Interviewer: The target is the Flp pilus assembly ATPase CpaF from an unclassified Microbacterium, possibly just one domain of it: MMMSVDVPDPDVDAGQVIVSLTVFSADPIDQLASFGTERAAGESEHRYSLGTITFDQPDWNARIDQLESALDTLLDFLDPLPEAVLHAEGTVVRIFMTLPRGAETISARLVRRLANLNVTLWIDT

The starting binder is a nanobody, numbered sequentially along its chain: QVQLAESGGGLVQAGGSLRLSCAASGRTDDILAMGWFRQAPGKERDFVAGIRLSDGSTYYADSVKGRFTITRDNYKNTLYLQMDSLKPEDTAVYYCKGTVWDYSSGRGYRVWGQGTLVTVSS

A model of the two together, with the target as the first chain:
Amino acid sequence: MMMSVDVPDPDVDAGQVIVSLTVFSADPIDQLASFGTERAAGESEHRYSLGTITFDQPDWNARIDQLESALDTLLDFLDPLPEAVLHAEGTVVRIFMTLPRGAETISARLVRRLANLNVTLWIDT
Amino acid sequence: QVQLAESGGGLVQAGGSLRLSCAASGRTDDILAMGWFRQAPGKERDFVAGIRLSDGSTYYADSVKGRFTITRDNYKNTLYLQMDSLKPEDTAVYYCKGTVWDYSSGRGYRVWGQGTLVTVSS
């Protein structure tokens, strides 16, 4: 298990969910220049933090729907990016997720959307 | 709920300027981002410009960068698109979009305005 830099509050068993969308790129991305994100010292890539959604839902059935809605909402921040940018060598589009212990569901529709946008998932429980 | 209403469309000659407005009403504090999209006849709806409301970061489609400017007025809850150096290929119906996360219900949704027509003549 790899640690995320956005590691959440340790009370994940209480139903807390944190999801964030980050783009990493070897070269600057002009469409994201105003986000003010620059290459961190000692890193070989640029990092753009596009958005974060946090919610607390201890009911597993309701959390399935809320997680899907949160992911769909975050993915809208990719609207300005051309497909060529999303798929470029040296570009990584990633959703970081901190989830409560146990099982979560991601629908086939959302999996297809993630794949079409070339999005990877980093999941921390 | 959030509602959006566009205004400011019209007919303009190439090289001219136009300013579009999008008034937001309702639960406007729930809006995460706003933006402009356009749809030319026979084409799909394309992204034009957007703004992240948390910090005011703006982003633009390559085809409009340097010619269009997106701004907002927080007191009036109004999004603007200043369009300069207009070209015939900018002719389209322009739509305002809001991306909303309702923290009380834990659900996201999109809201669209009705659209406003911009025609740029040669």

Designer: Every structure and outcome here is a computational prediction, and none comes from an assay.

Interviewer: Does S57A, in the binder's CDR2, make it stick better to the target?

Designer: Yes, it improves predicted binding. The serine hydrogen-bonds to the backbone of target S34 and rests against target F35. Alanine gives up that bond and packs against both residues. A small nonpolar group probably suits this spot beside an aromatic ring better than a hydroxyl does. This variant becomes the current lead.

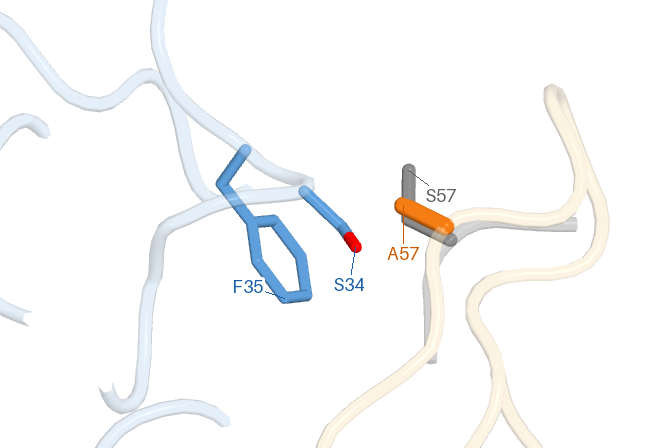
S57A beside target S34 and F35, with the old side chain in gray, the new one in orange and target residues in blue. Each close-up shows one of several predicted models, with close polar atoms joined by dashes; some don't hold up in repeat predictions, and the text doesn't count them.

Interviewer: Rate L32I, in the binder's CDR1: helps, hurts or neutral?

Designer: It hurts, by the prediction. In the current lead, the leucine lies against target I53, whereas isoleucine meets target F77 instead. Binder S105 also loses its backbone hydrogen bond to target Q66. Isoleucine branches closer to the backbone and may seat the loops differently, though the contacts don't settle the cause. Leucine stays.

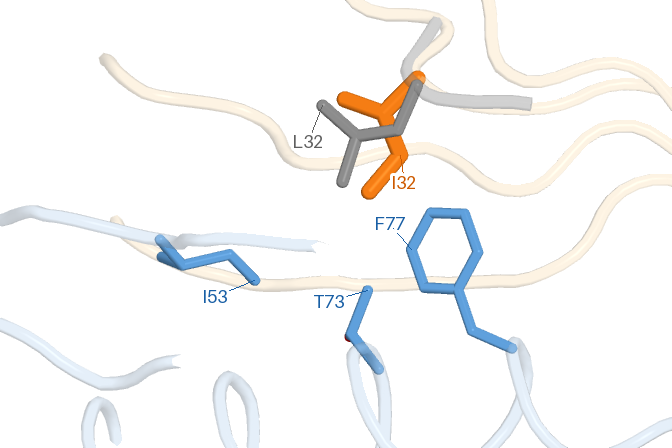
L32I with target I53, T73 and F77.

Interviewer: A quick check on R110N, in CDR3: gain, loss or wash?

Designer: A predicted loss. The arginine packs against target D76 and forms a salt bridge with it, despite sitting near the positive target R113. Asparagine avoids that like-charge encounter but offers D76 only a hydrogen bond. I infer that the reach and charge pairing are worth more than relief from the repulsion, so the substitution is dropped.

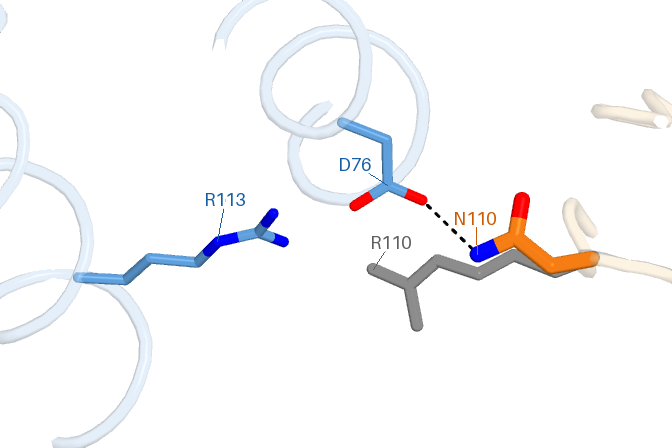
R110N near target D76 and R113.

Interviewer: Does the S105Y variant, also changed in CDR3, hold onto the target as well as the current lead?

Designer: No, it is predicted to hold on far less well. With serine there, the binder's backbone hydrogen-bonds to target Q66. With tyrosine, the bond is gone and the residue only grazes Q66. The bulky ring may shift this part of the loop while finding nothing to pack against. We keep serine.

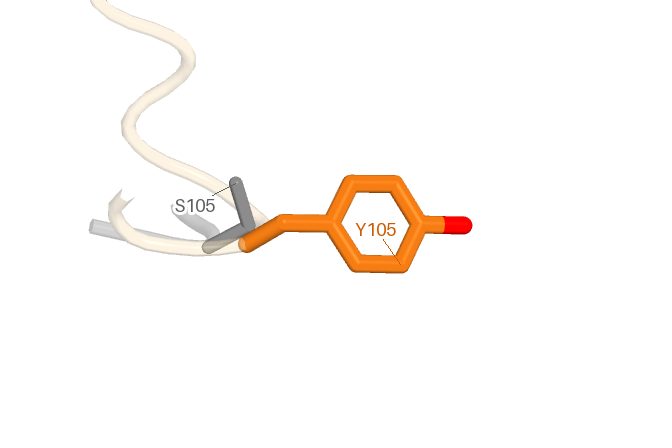
S105Y, with no target residue close enough to be drawn.

Interviewer: I need a binder at least as good as the current lead. Does a variant with both G106S and R110K in CDR3 clear that bar?

Designer: Yes, and it is predicted to surpass it. Binder G106 makes a backbone hydrogen bond to target Q66, while the serine replacing it packs against target F55 and Q66. At binder position 110, lysine does what arginine did, lying against target D76 and forming the salt bridge, still close to target R113. The serine may fill a little spare room, or lysine may fit better, but they arrive together and neither can take the credit. Both go into the current lead.

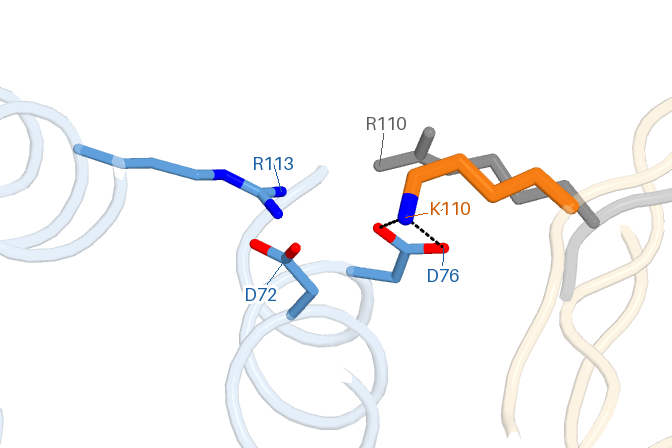
R110K, one of the paired substitutions, with target D72, D76 and R113.

Interviewer: What is the impact of R52L, in CDR2, on binding strength?

Designer: Predicted binding strength falls sharply. The arginine lies against target F35 and F77 and hydrogen-bonds to the backbone of S49 and L50, on a target strand. Leucine still meets the aromatic rings and adds contact with L50, but it cannot make those bonds. Elsewhere, binder K97 loses its salt bridges to target D76 and D79, and binder K110 stops packing against D76. That suggests the arginine helps position the wider interface, and it stays.

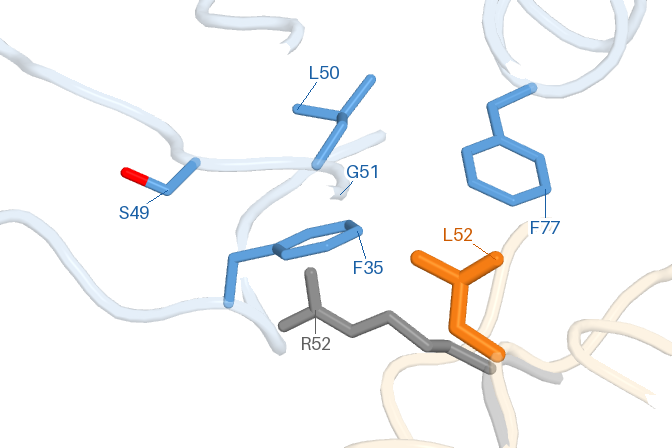
R52L among target F35, S49, L50, G51 and F77.

Interviewer: Does G108L, in CDR3, make the binder stick better?

Designer: No, it makes predicted binding much worse. The glycine's backbone hydrogen-bonds to S69 on a target helix. The leucine variant has no reliable modelled pose, so I can't describe new contacts. Having no side chain probably lets glycine bring the loop right up to the helix, where leucine would crowd it. The current lead is unchanged.

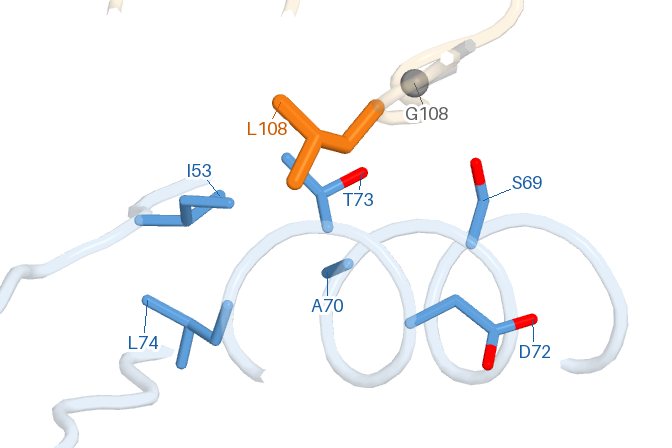
G108L laid onto the earlier design's pose, with target I53, S69, A70, D72, T73 and L74.

Interviewer: How would you rate W101Y, in the same loop?

Designer: It hurts badly in the prediction. The tryptophan spans target I53 and F55 on a strand and S69, A70 and T73 on a helix. With tyrosine, the binder's placement becomes uncertain. Tyrosine is aromatic too, but its smaller ring and polar tip may cover this broad, largely nonpolar patch poorly. Tryptophan is retained.

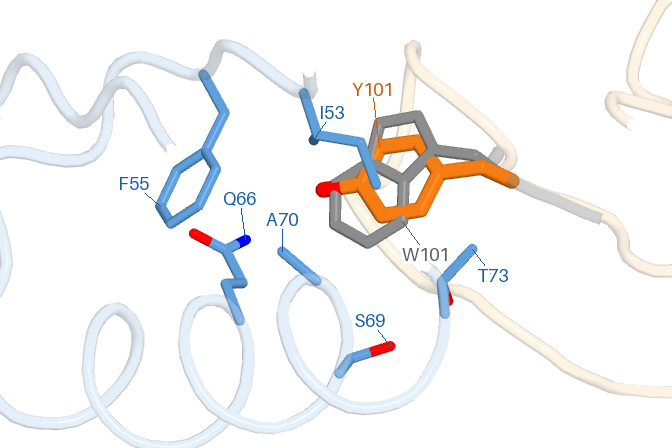
W101Y with target I53, F55, Q66, S69, A70 and T73.

Interviewer: Back in CDR2, is R52F a gain, a loss or a wash?

Designer: A large predicted loss. Phenylalanine packs against target F35, L50 and F77, just as leucine does, and likewise lacks arginine's hydrogen bonds to the backbone of target S49 and L50. Since both an aliphatic and an aromatic replacement fare poorly, those bonds look like the important missing piece. We stay with arginine.

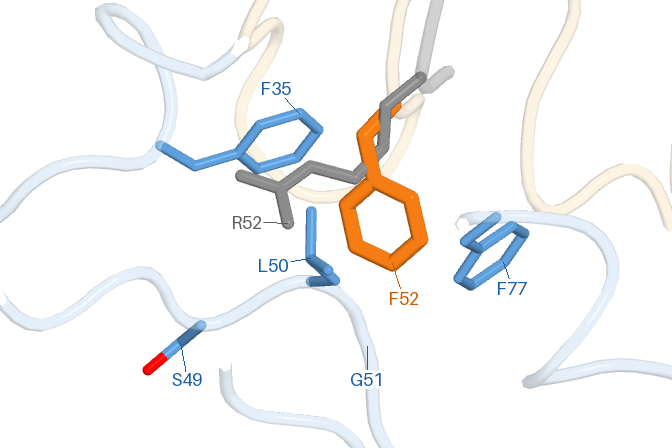
R52F among target F35, S49, L50, G51 and F77.

Interviewer: With A33P in CDR1, does the binder hold on as well as before?

Designer: No, its predicted hold is much weaker. The alanine sits against target F77, and the proline variant cannot be placed with confidence. Proline restricts the backbone and removes an amide hydrogen, so it may distort the binder where it meets that ring. Alanine remains.

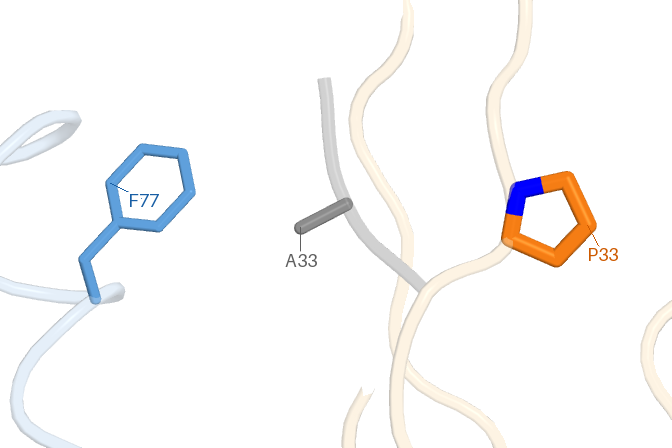
A33P laid onto the earlier design's pose, beside target F77.

Interviewer: Does a variant combining L32E in CDR1 and G108K in CDR3 at least match the current lead?

Designer: No, it is predicted to fall far short. In the current lead, binder L32 touches target I53 and F77, and binder G108 makes its backbone bond to target S69. The variant yields no trustworthy pose. Glutamate would put a charge against nonpolar residues, and lysine would add bulk where leucine is already poorly tolerated. Either or both could be responsible, and neither is kept.

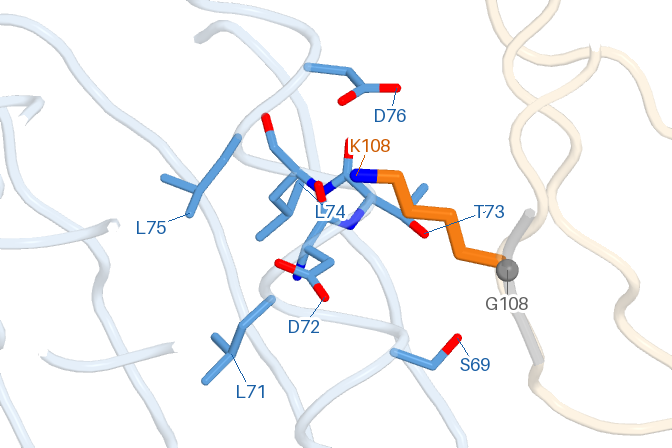
G108K, one of the paired substitutions, laid onto the earlier design's pose with target S69, L71, D72, T73, L74, L75 and D76.

Interviewer: What does W101R, in CDR3, do to binding strength?

Designer: Computed binding strength drops steeply. Tryptophan's packing across target I53, F55, S69, A70 and T73 gives way to a complex with no dependable pose. Arginine is large, but it is also flexible and charged. Taken with the tyrosine result, this suggests the patch needs a wide, rigid, mostly nonpolar surface. Tryptophan stays again.

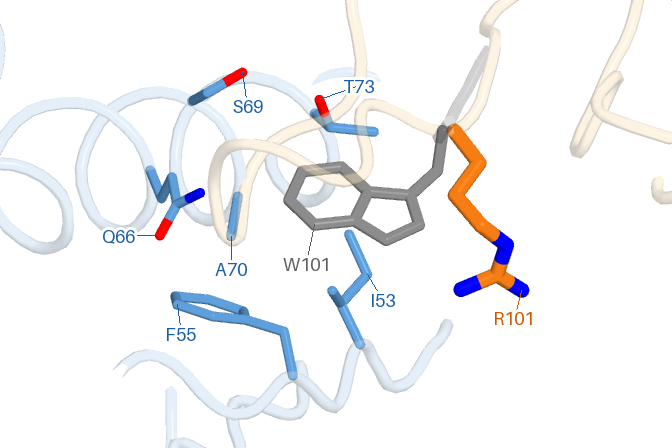
W101R laid onto the earlier design's pose, with target I53, F55, Q66, S69, A70 and T73.

Interviewer: Does Y59S, in CDR2, help the binder stick?

Designer: Yes, predicted binding improves. The tyrosine packs against target F35 and P80. Serine gives up F35, keeps P80 and gains a hydrogen bond to the backbone of Q31, in a target loop. The shorter side chain may let that loop settle closer, with the new bond more than repaying the lost packing. This variant is now the current lead.

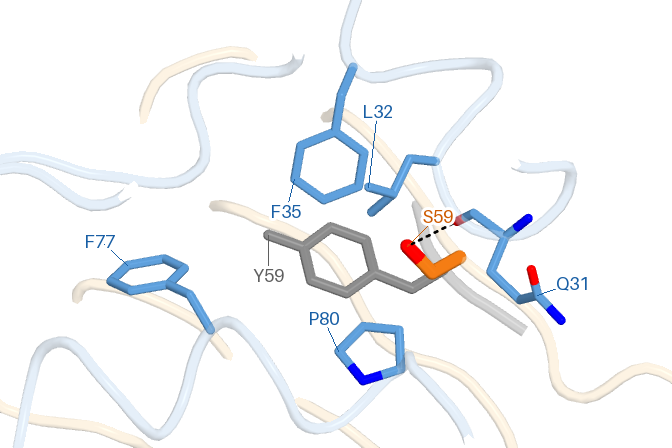
Y59S with target Q31, L32, F35, F77 and P80.

Interviewer: And the neighboring T58V: helps, hurts or neutral?

Designer: Neutral, as predicted binding stays about where it was. Threonine and valine both hydrogen-bond to target S34 through the binder's backbone. They are similar in shape, and the bond doesn't use threonine's hydroxyl, which probably explains the tolerance. The current lead keeps threonine.

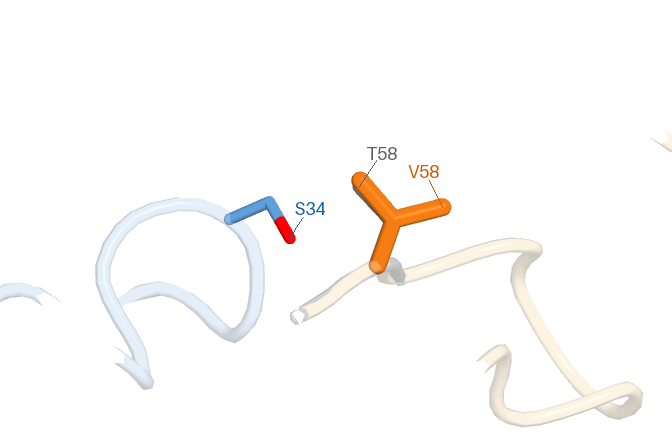
T58V beside target S34.

Interviewer: Is V100S, in CDR3, a gain, a loss or a wash?

Designer: A predicted wash. Valine only brushes target T73, and so does serine. With so little contact, going from nonpolar to polar seems to matter little. The substitution is not carried forward.

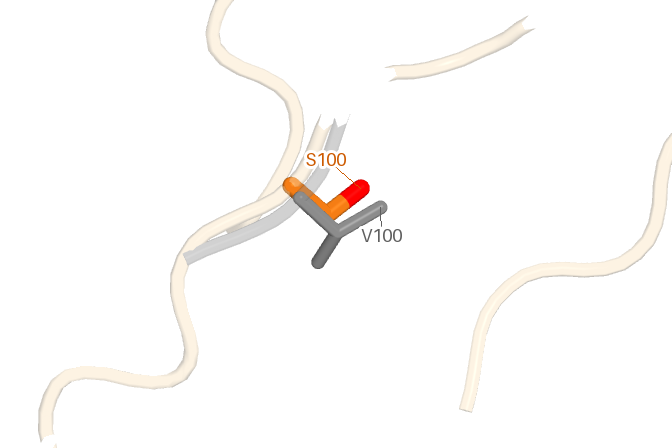
V100S, with no target residue close enough to be drawn.

Interviewer: Which design comes out best overall?

Designer: The one carrying S57A, Y59S, G106S and R110K. It is predicted to bind far better than the starting nanobody, and its interface is modelled with confidence.

Its sequence is: QVQLAESGGGLVQAGGSLRLSCAASGRTDDILAMGWFRQAPGKERDFVAGIRLSDGATSYADSVKGRFTITRDNYKNTLYLQMDSLKPEDTAVYYCKGTVWDYSSSRGYKVWGQGTLVTVSS

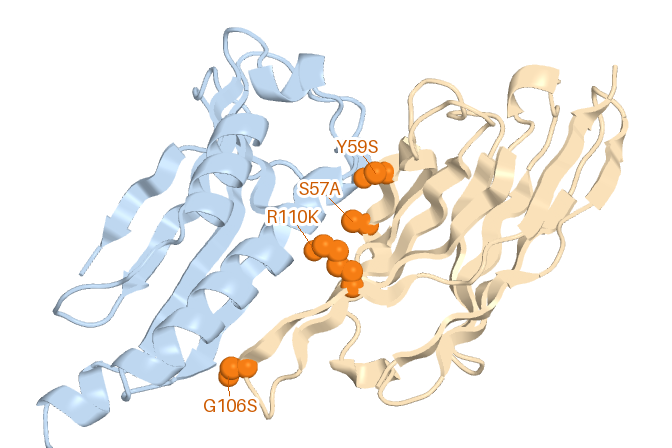
The whole final complex, with the target in pale blue, the binder in pale orange and side chains that differ from the start as orange spheres.

Interviewer: So what does this target want from a binder?

Designer: The predictions favor tryptophan at binder position 101, covering the patch between target I53 and F55 and the adjacent helix. They favor arginine at 52, lying against target F35 and F77 while bonding to the strand backbone. Binder L32 and A33 supply nonpolar contact with target F77.

They also favor a positive side chain at binder position 110, paired with target D76. Binder K97 pairs with target D76 and D79, and binder R107 with target D65, while framework F37 and F47 pack around target D79 and P80, though none of these binder residues is varied here.

At several close approaches, the predictions prefer small binder residues: alanine at 57, serine at 59 and 105, and glycine at 108. Serine at 106 is supported only together with lysine at 110. Positions 58 and 100 tolerate the substitutions tried.

The predictions argue against bulk at binder positions 105 and 108, proline at 33, isoleucine at 32, losing the charge at 110, trading W101 for a smaller or charged residue, and exchanging the hydrogen bonds of R52 for nonpolar packing alone.